Student: How does a binder grip a surface where lysines and small polar side chains surround an exposed tryptophan? That is the problem with small ribosomal subunit protein uS11c from Halimedineae.

Target: MKNLNILVIHIKATFNNTILTLTNKRGQVLIWVSAGSCGFKGTKKGTAFAAKKVVEIFQKKSNDYFVRCQKIQIFVSGIGPGRGKTLRGLNFQKLKKLILIREMTKIPHNGCRPPRKRRL

Starting nanobody, numbered sequentially: QVQLQESGGGLVQAGGSLRLSCVASGRITDKDRMVWFRQAPGKERKFVAAILGGNAKYAESVKGRFTISRDNAKNTVHLQMNSLKPEDTAVYYCHSEHIGSEPEYWGKGTQVTVSS

Here is the predicted structure of the unmutated complex.
């Protein structure tokens, strides 16, 4: 089984920033893009507009990996404005290879833990 | 909780060098994005350099002069600053965030002053 058989896209979208990271299944970082690395500054880094740019650059840099891999997983964390933009942008191009979207956000709720992560 | 403590700042003449260190109280792995920011008086905090895994990125104003590195065994990140200019004068902050969790951590900062 090859190291590029499964890739993981880590989405972290907070009110302060959006960052996308591509790893193999062992956790080794292959590519990362953040709103700051795309030129956004200050409070603009947490905007949906910045997240759209992050997704565009991330897809361009990651395309060769996406073509060669067999399966893609998405781990998503954060409730910032960029969350929806990144999820929709990534799913459009990788629906066939996407096997899992996992919710990683910790959501405080009067002593309750977040629901278990779902699978597709 | 991770606490970050910067050290290595000081006063240096233009053209000189400084090495900043940032020690974390908790474990740092290749999935932790470590960033240096700087803030001059009256200005917004600006990105300087970041490292995630083995991949480093730099602000254009410091590229070729500054090098970010990490030592995960010592929970430490370094910023080697060469060919310093008066424009590099600022408080330098260390920042940490994991790629898969929301908490972000900031150090208290260390002053770097570059004189002519």
């Amino acid at each position: 089984m090859k190291n590029l058989n499964i890739l993981v896209i880590h989405i972290k979208a907070t009110f302060n920033n959006t960052i996308l990271t591509l790893t193999n299944k062992r956790g080794q970082v292959l590519i990362w893009v953040s709103a700051g690395s795309c030129g956004f500054k200050g409070t603009k880094k947490g905007t949906a507009f910045a997240a759209k740019k992050v997704v565009e650059i991330f897809q361009k840099k990651s395309n060769d990996y996406f073509v060669r891999c067999q399966k893609i997983q998405i781990f998503v964390s954060g409730i910032g404005p960029g969350r929806g933009k990144t999820l929709r942008g990534l799913n459009f191009q990788k629906l066939k290879k996407l096997i899992l979207i996992r919710e990683m956000t910790k959501i405080p709720h009067n002593g309750c833990r977040p629901p278990r992560k779902r699978r597709l | 909780q991770v606490q970050l403590q910067e050290s290595g700042g000081g006063l240096v003449q233009a053209g000189g060098s400084l090495r900043l260190s940032c020690v974390a109280s908790g474990r740092i792995t290749d999935k932790d994005r470590m960033v240096w920011f700087r803030q001059a008086p009256g200005k917004e905090r600006k990105f300087v350099a970041a490292i995630l895994g083995g991949n480093a990125k730099y602000a254009e104003s410091v590229k070729g002069r500054f090098t970010i590195s990490r030592d995960n065994a010592k929970n430490t990140v370094h910023l080697q600053m060469n060919s310093l200019k008066p424009e590099d004068t600022a408080v330098y902050y260390c920042h940490s965030e994991h790629i898969g969790s929301e908490p972000e951590y900031w150090g208290k900062g260390t002053q770097v002053t570059v004189s002519s």

Tutor: It has to cover greasy patches while leaving polar groups with partners. Here, CDR2 lies against target Trp32, and CDR3 runs beside the strand carrying target His10 and Lys12. Every structure and outcome we discuss is a computed prediction, not a measurement. Each candidate is compared with the reference, the best design so far.

Student: In CDR3, Glu97 forms a salt bridge with target Lys12, and Ile99 rests on target His10 and Thr21. Is E97Q+I99L tolerated without loss of affinity?

Tutor: No, predicted affinity drops sharply, and no reliable pose emerges. Either the lost charge or the altered branching could be responsible.

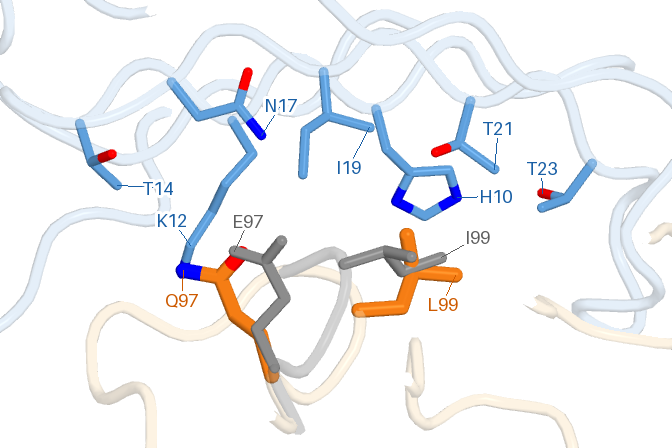
E97Q+I99L near target His10, Lys12 and Thr21, with old side chains gray, new ones orange and target residues blue. Throughout, dashed lines are the polar contacts of just the one model drawn; the text counts only contacts that most of the models share.

Student: Glu102 contacts target Thr14, Gly78 and the Ile79 backbone, while Glu104 grazes target Thr14 and Asn16. Should I99D+E102S+E104H go into affinity maturation?

Tutor: No, it seems to undermine modelled binding badly, leaving the placement uncertain. Burying a carboxylate where Ile99 sits may be costly.

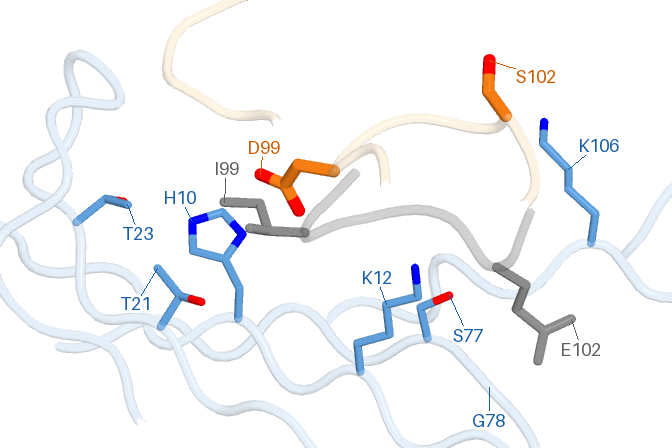
I99D and E102S overlaid on the reference pose, near target His10, Thr21 and Gly78.

Student: CDR1's Arg33 lies against target Ile19 and Trp32. I claim R33I+I99N binds better than the reference. Agree?

Tutor: Disagree; it is predicted to bind far worse, without a dependable pose. Replacing Ile99 is again a suspect, though it never changes alone.

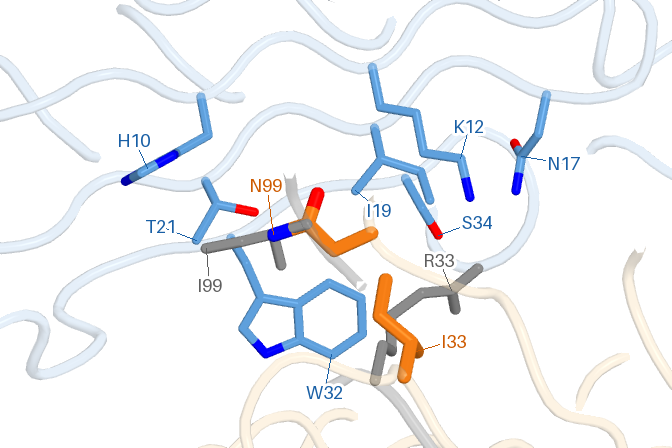
R33I+I99N near target His10, Ile19, Thr21 and Trp32.

Student: CDR1's Lys31 touches only target Gly27, and Glu102 has its hydrogen bond to the target backbone. Does K31F+E102L reduce affinity?

Tutor: No, predicted affinity increases, making this the reference. Phe31 spreads across target His10, Thr23 and Gly27, while Leu102 loses that bond and only brushes the surface. The ring's wider coverage may help, but the edits aren't separated.

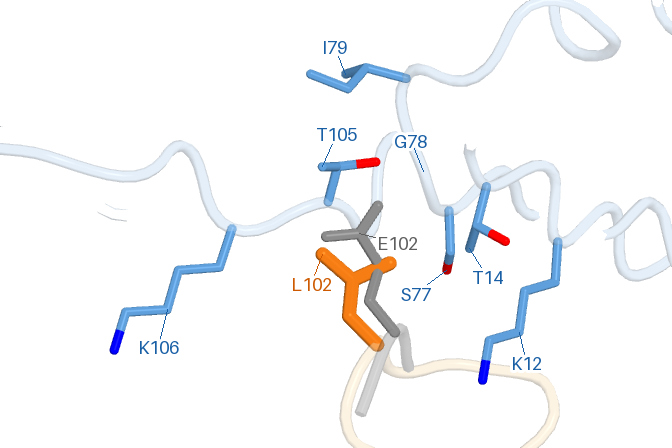
E102L near target Lys12, Thr14, Gly78 and Thr105.

Student: Phe31 now covers that patch, and CDR2's Leu52 sits on target Thr21, Val29 and Trp32. Is F31L+L52G tolerated?

Tutor: No, much of the predicted affinity is lost, along with any clear pose. Glycine probably leaves a hole beside the tryptophan.

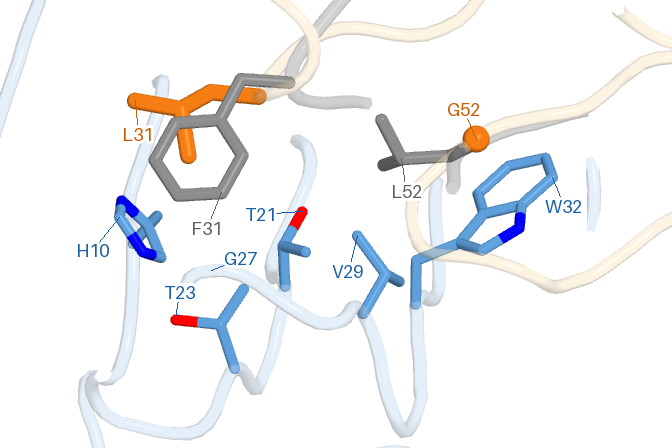
F31L+L52G overlaid on the reference pose, near target His10, Val29 and Trp32.

Student: CDR2's Ala50 touches target Trp32, as Leu52 does. Should A50I+L52F go into maturation?

Tutor: No, modelled binding suffers greatly and the pose is unresolved. Enlarging both side chains may crowd the tryptophan.

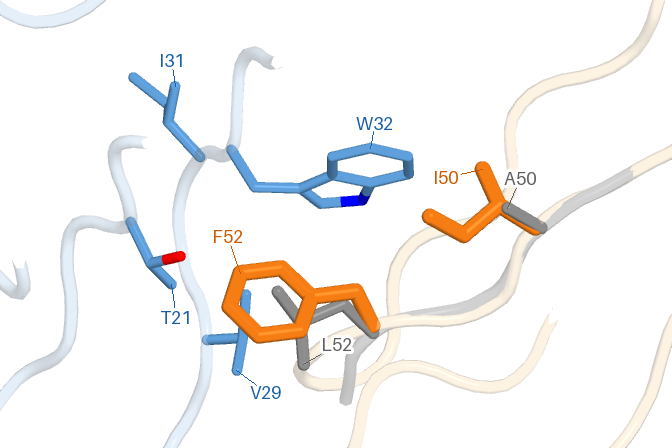
A50I+L52F overlaid on the reference pose, near target Thr21, Val29 and Trp32.

Student: CDR3's Gly100 makes a backbone hydrogen bond to target Ser77, and Phe31 lies on target His10. My claim is that F31R+G100P binds better.

Tutor: Disagree; it's predicted to be about equal, so the reference stays. Arg31 hydrogen-bonds to target His10, and Pro100 leans on that ring while keeping the backbone bond. Binder His98 loses its backbone bond to target Lys12, so gains and losses may cancel.

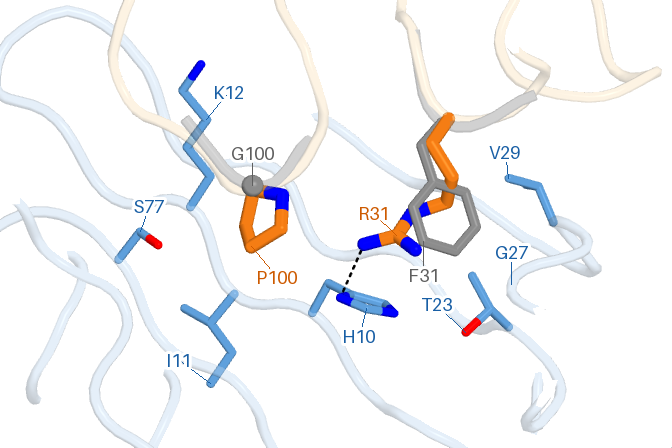
F31R+G100P near target His10, Gly27 and Ser77.

Student: In CDR2, Asn55 hydrogen-bonds with target Leu30 and Trp32. Lys57 bonds to the target's Trp32 backbone and touches its Ser37, close to its Lys61. Does N55S+K57A reduce affinity?

Tutor: Yes, computed affinity falls steeply, with no trustworthy pose. Alanine removes a possible charge repulsion, but also a hydrogen bond and cover for the tryptophan, which may matter more.

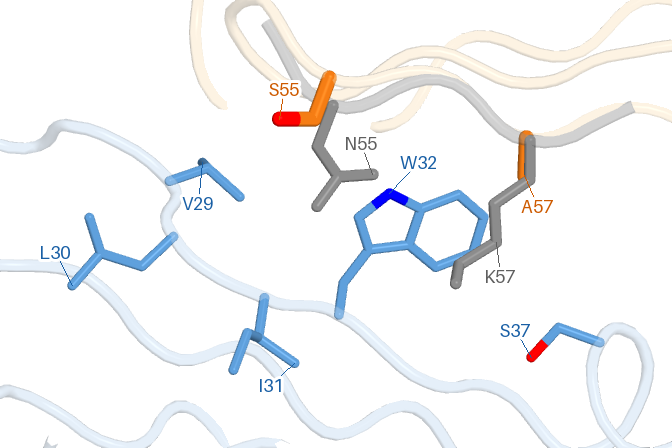
N55S+K57A overlaid on the reference pose, near target Leu30, Trp32 and Ser37.

Student: Leu52 and Ile99 both touch target Thr21. Is L52I+I99L tolerated?

Tutor: No, the predicted loss is large, and the binder finds no convincing position. These edits only exchange isomers, suggesting that shape matters at one or both sites, beyond greasiness.

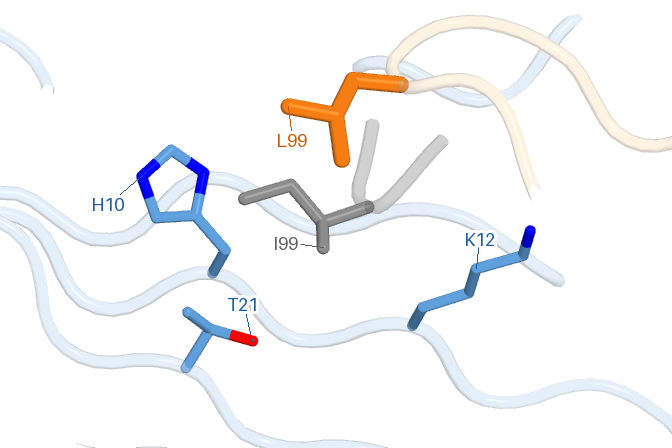
I99L overlaid on the reference pose, near target His10, Lys12 and Thr21.

Student: Arg33 lies on target Ile19 and Trp32, and Gly100 offers target Ser77 only its backbone. Should R33L+G100L go into maturation?

Tutor: Yes, it seems to boost modelled binding and becomes the reference. Leu33 stays on target Trp32, and Leu100 adds contact with target His10 and Phe75. Binder Glu97 gains a hydrogen bond to target Asn17. Extra packing and less positive charge facing a basic protein could both contribute.

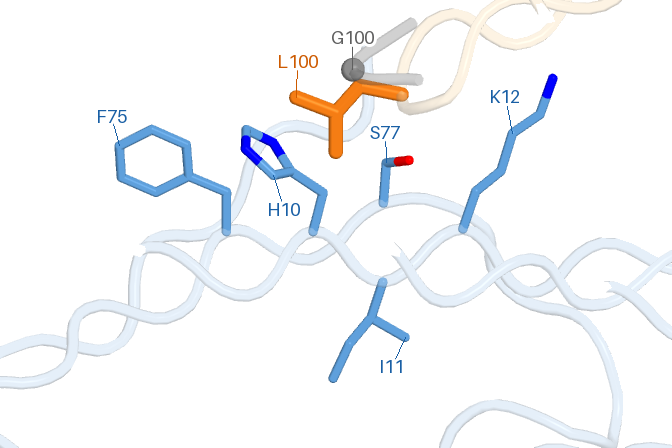
G100L near target His10, Phe75 and Ser77.

Student: Glu97 now engages target Lys12, Asn17 and Ile19, with Leu100 on target His10 and Phe75. I claim E97Q+L100R binds better.

Tutor: Disagree; predicted binding is about equal, and the reference stands. Gln97 hydrogen-bonds to target Lys12, and Arg100 keeps leucine's contacts, presumably through its long stem. The salt bridge looks dispensable here, which casts more suspicion on I99L in the first candidate.

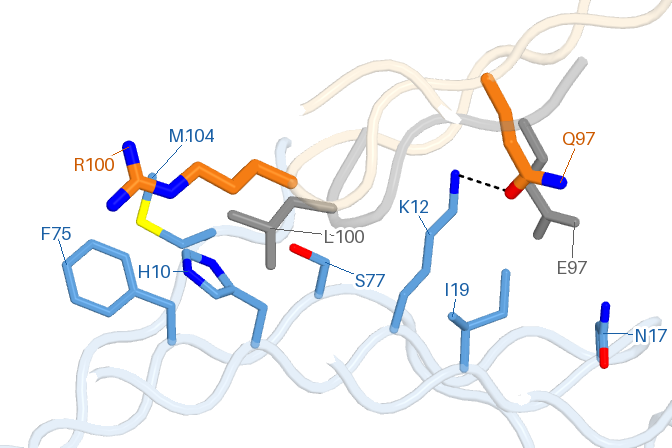
E97Q+L100R near target His10, Lys12, Asn17 and Phe75.

Student: CDR2's Ala56 has no lasting target contact, and Lys57 holds target Trp32 while sitting near target Lys61. Does A56P+K57Q reduce affinity?

Tutor: No, predicted affinity rises, and this becomes the reference. Gln57 keeps the hold on the tryptophan, hydrogen-bonds to target Ser37 and removes the pairing of like charges. Framework Glu44 also meets target Lys41. Pro56 makes no steady contact but might stiffen the loop, so either edit could help.

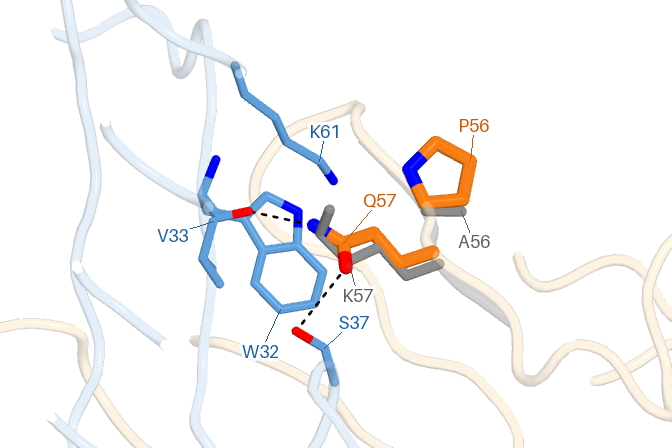
A56P+K57Q near target Trp32, Ser37 and Lys61.

Student: Phe31 and Leu52 both reach target Val29, while Leu102 skims target Thr14 and Lys106. Is F31L+L52P+L102M tolerated?

Tutor: No, predicted affinity collapses and no firm pose remains. Proline may distort CDR2 as well as removing leucine's packing, though the other edits could share the blame.

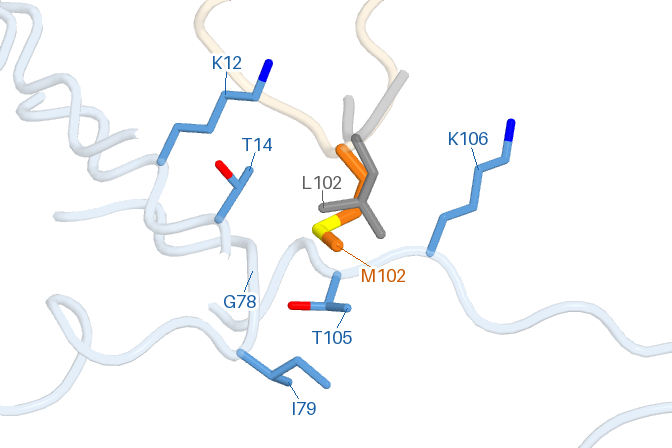
L102M near target Thr14, Gly78 and Lys106.

Student: Gln57 bonds to target Trp32 and Ser37, and Leu100 covers target His10, Phe75 and Met104. Should Q57Y+L100D go into maturation?

Tutor: No, it seems to weaken modelled binding severely. The binder shifts, and neither new residue keeps a steady contact. Tyrosine may fit glutamine's place poorly, and aspartate may be ill suited to a largely nonpolar patch.

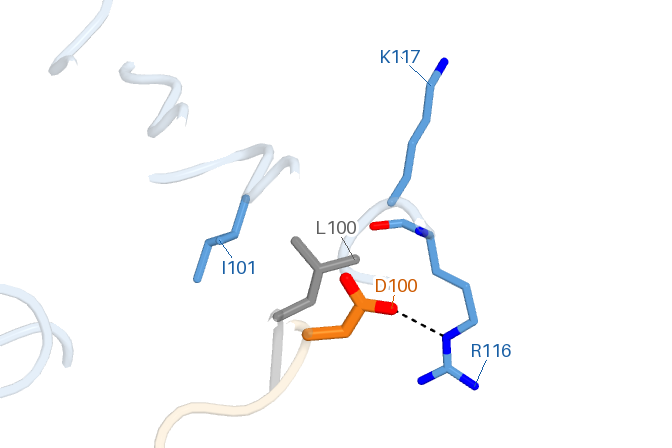
L100D with the old binder overlaid on the new pose, showing target Ile101, Arg116 and Lys117.

Student: CDR2's Gly54 has no regular target contact, and Asn55 bonds through its backbone to target Trp32. I claim G54R+N55V binds better.

Tutor: Disagree; the prediction is about equal, so neither edit is kept. Val55 retains the backbone bond and adds packing on target Val29 and Trp32, while Arg54 finds no partner. The contacts don't explain why that packing brings no gain.

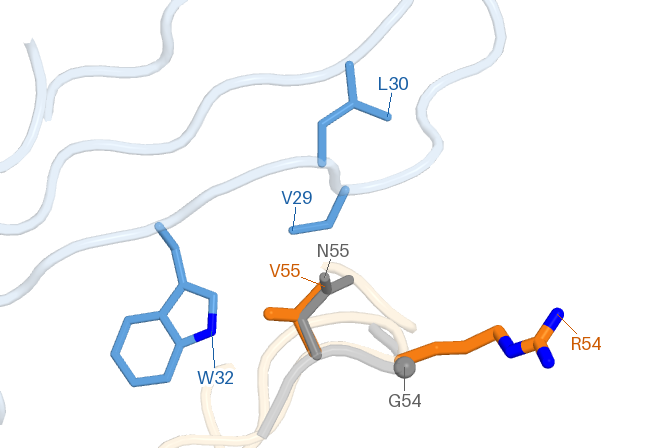
G54R+N55V near target Val29, Leu30 and Trp32.

Student: CDR3's His98 makes a backbone bond to target Lys12, which Leu102 brushes. Does H98E+L102D reduce affinity?

Tutor: Yes, predicted affinity decreases greatly. Glu98 keeps the bond, Asp102 only grazes target Lys12 and Thr14, and binder Phe31 leaves target Thr23. Neither acid gains a salt bridge, but these small changes hardly explain so large a loss.

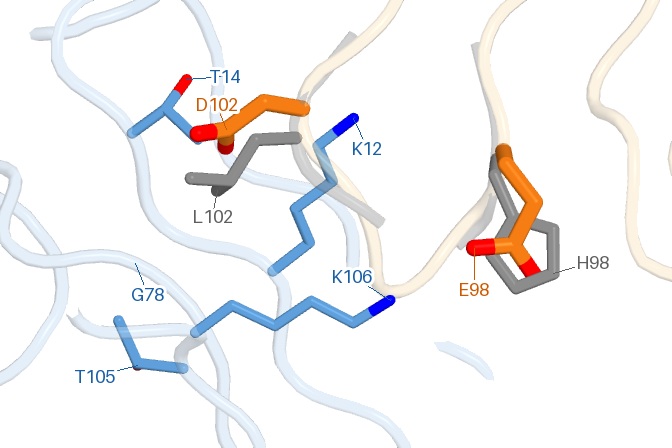
H98E+L102D near target Lys12, Thr14 and Lys106.

Student: Asn55, Leu100 and Ser101 make backbone bonds to target Trp32, Ser77 and Lys12 respectively. Is N55V+L100V+S101E tolerated?

Tutor: Yes, and predicted affinity even improves, giving a new reference. Those bonds all persist. Val55 packs on target Val29 and Trp32, while Val100 keeps target Met104 but gives up His10 and Phe75. Valine's preference for extended backbone may help, as may glutamate's charge near a basic surface, though Glu101 shows no salt bridge.

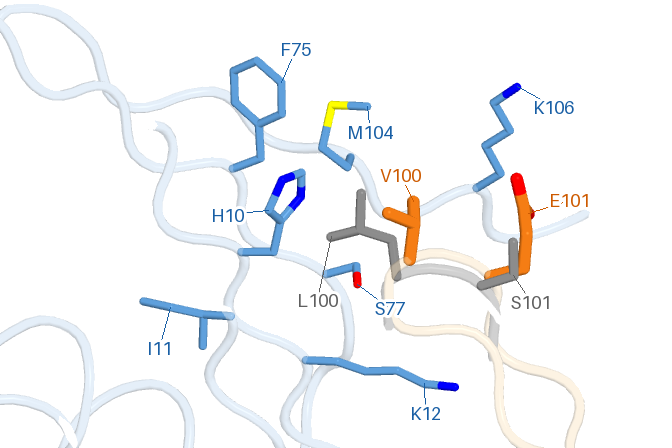
L100V+S101E near target Lys12, Ser77, Met104 and Lys106.

Student: Phe31 and Ile99 share target His10, also touching target Thr23 and Thr21 respectively. Should F31W+I99Y go into maturation?

Tutor: No, modelled binding is far weaker. Tyr99 keeps isoleucine's partners, but Trp31 merely grazes target Gly27, and binder Val100 loses target Met104. The larger rings may compete for room.

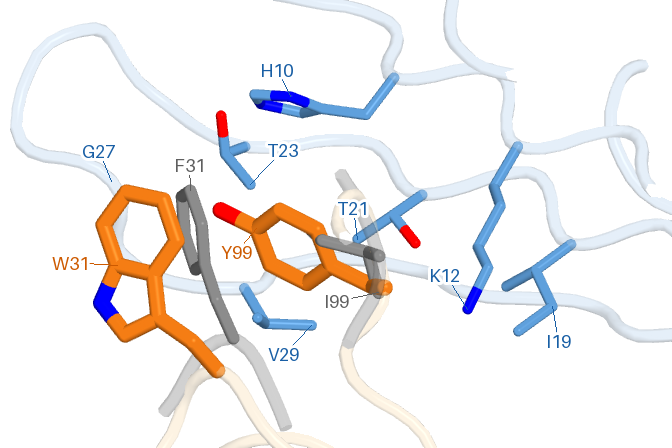
F31W+I99Y near target His10, Thr21, Thr23 and Gly27.

Student: Leu52 sits on target Thr21, Val29 and Trp32, and Val100 on target Met104. I claim L52F+V100M binds better.

Tutor: Disagree; it is predicted to bind worse. Phe52 keeps leucine's partners, and Met100 adds target His10, Phe75 and Val76. However, binder Phe31 loses target His10 and Thr23, and Leu33 loses target Ile19. Added bulk may displace CDR1.

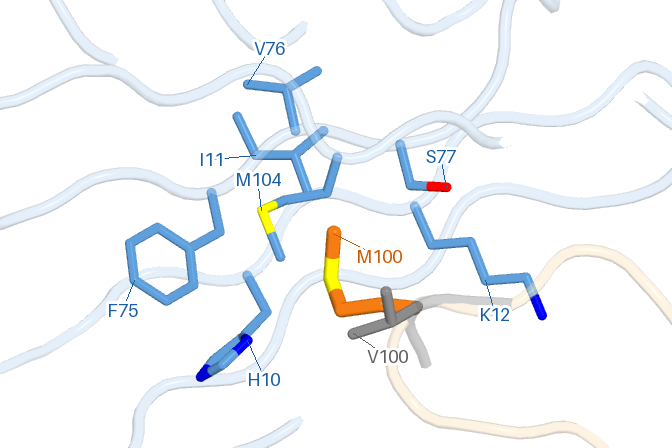
V100M near target His10, Phe75, Val76 and Met104.

Student: Which design comes out best overall?

Tutor: The one carrying K31F+R33L+N55V+A56P+K57Q+G100V+S101E+E102L. It is predicted to bind far better than the start, with a confidently modelled interface.

Final nanobody: QVQLQESGGGLVQAGGSLRLSCVASGRITDFDLMVWFRQAPGKERKFVAAILGGVPQYAESVKGRFTISRDNAKNTVHLQMNSLKPEDTAVYYCHSEHIVELPEYWGKGTQVTVSS

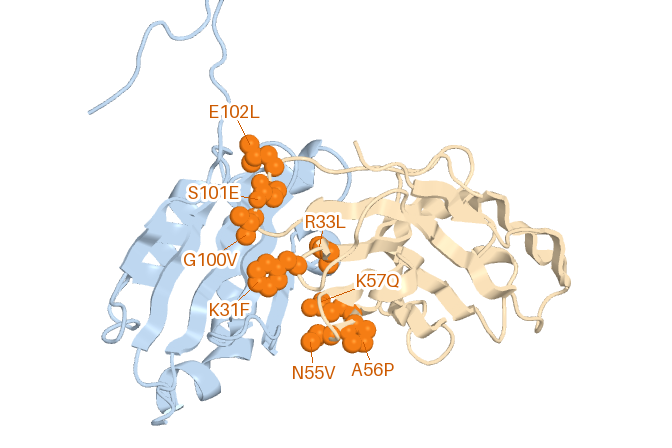
The final complex, with the target pale blue, the binder pale orange and side chains differing from the start as orange spheres.

Student: So what does this target want from a binder?

Tutor: The predictions favor closely fitted nonpolar cover for target Trp32, from binder Leu33, Ala50, Leu52 and Val55. Beside them, Gln57 supplies hydrogen bonds without placing a positive charge near target Lys61. Around target His10 they favor Ile99 and Phe31, although arginine at binder position 31 holds level in one pairing.

CDR3 attaches largely through backbone bonds to target Lys12 and Ser77, which may explain why binder position 100 accepts valine, leucine, proline or arginine. Binder position 97 needs no charge in the one level comparison, with glutamine still bonding to target Lys12. The best design has glutamate there and at 101, and leucine at 102.

The predictions argue against replacing binder Leu52 or Ile99, even with isomers, since every candidate doing so loses ground. They also disfavor candidates with alanine or tyrosine at 57, tryptophan at 31, or aspartate at 99, 100 or 102, so acids are no general answer to this basic target. Because edits always come in groups, these preferences remain inferences.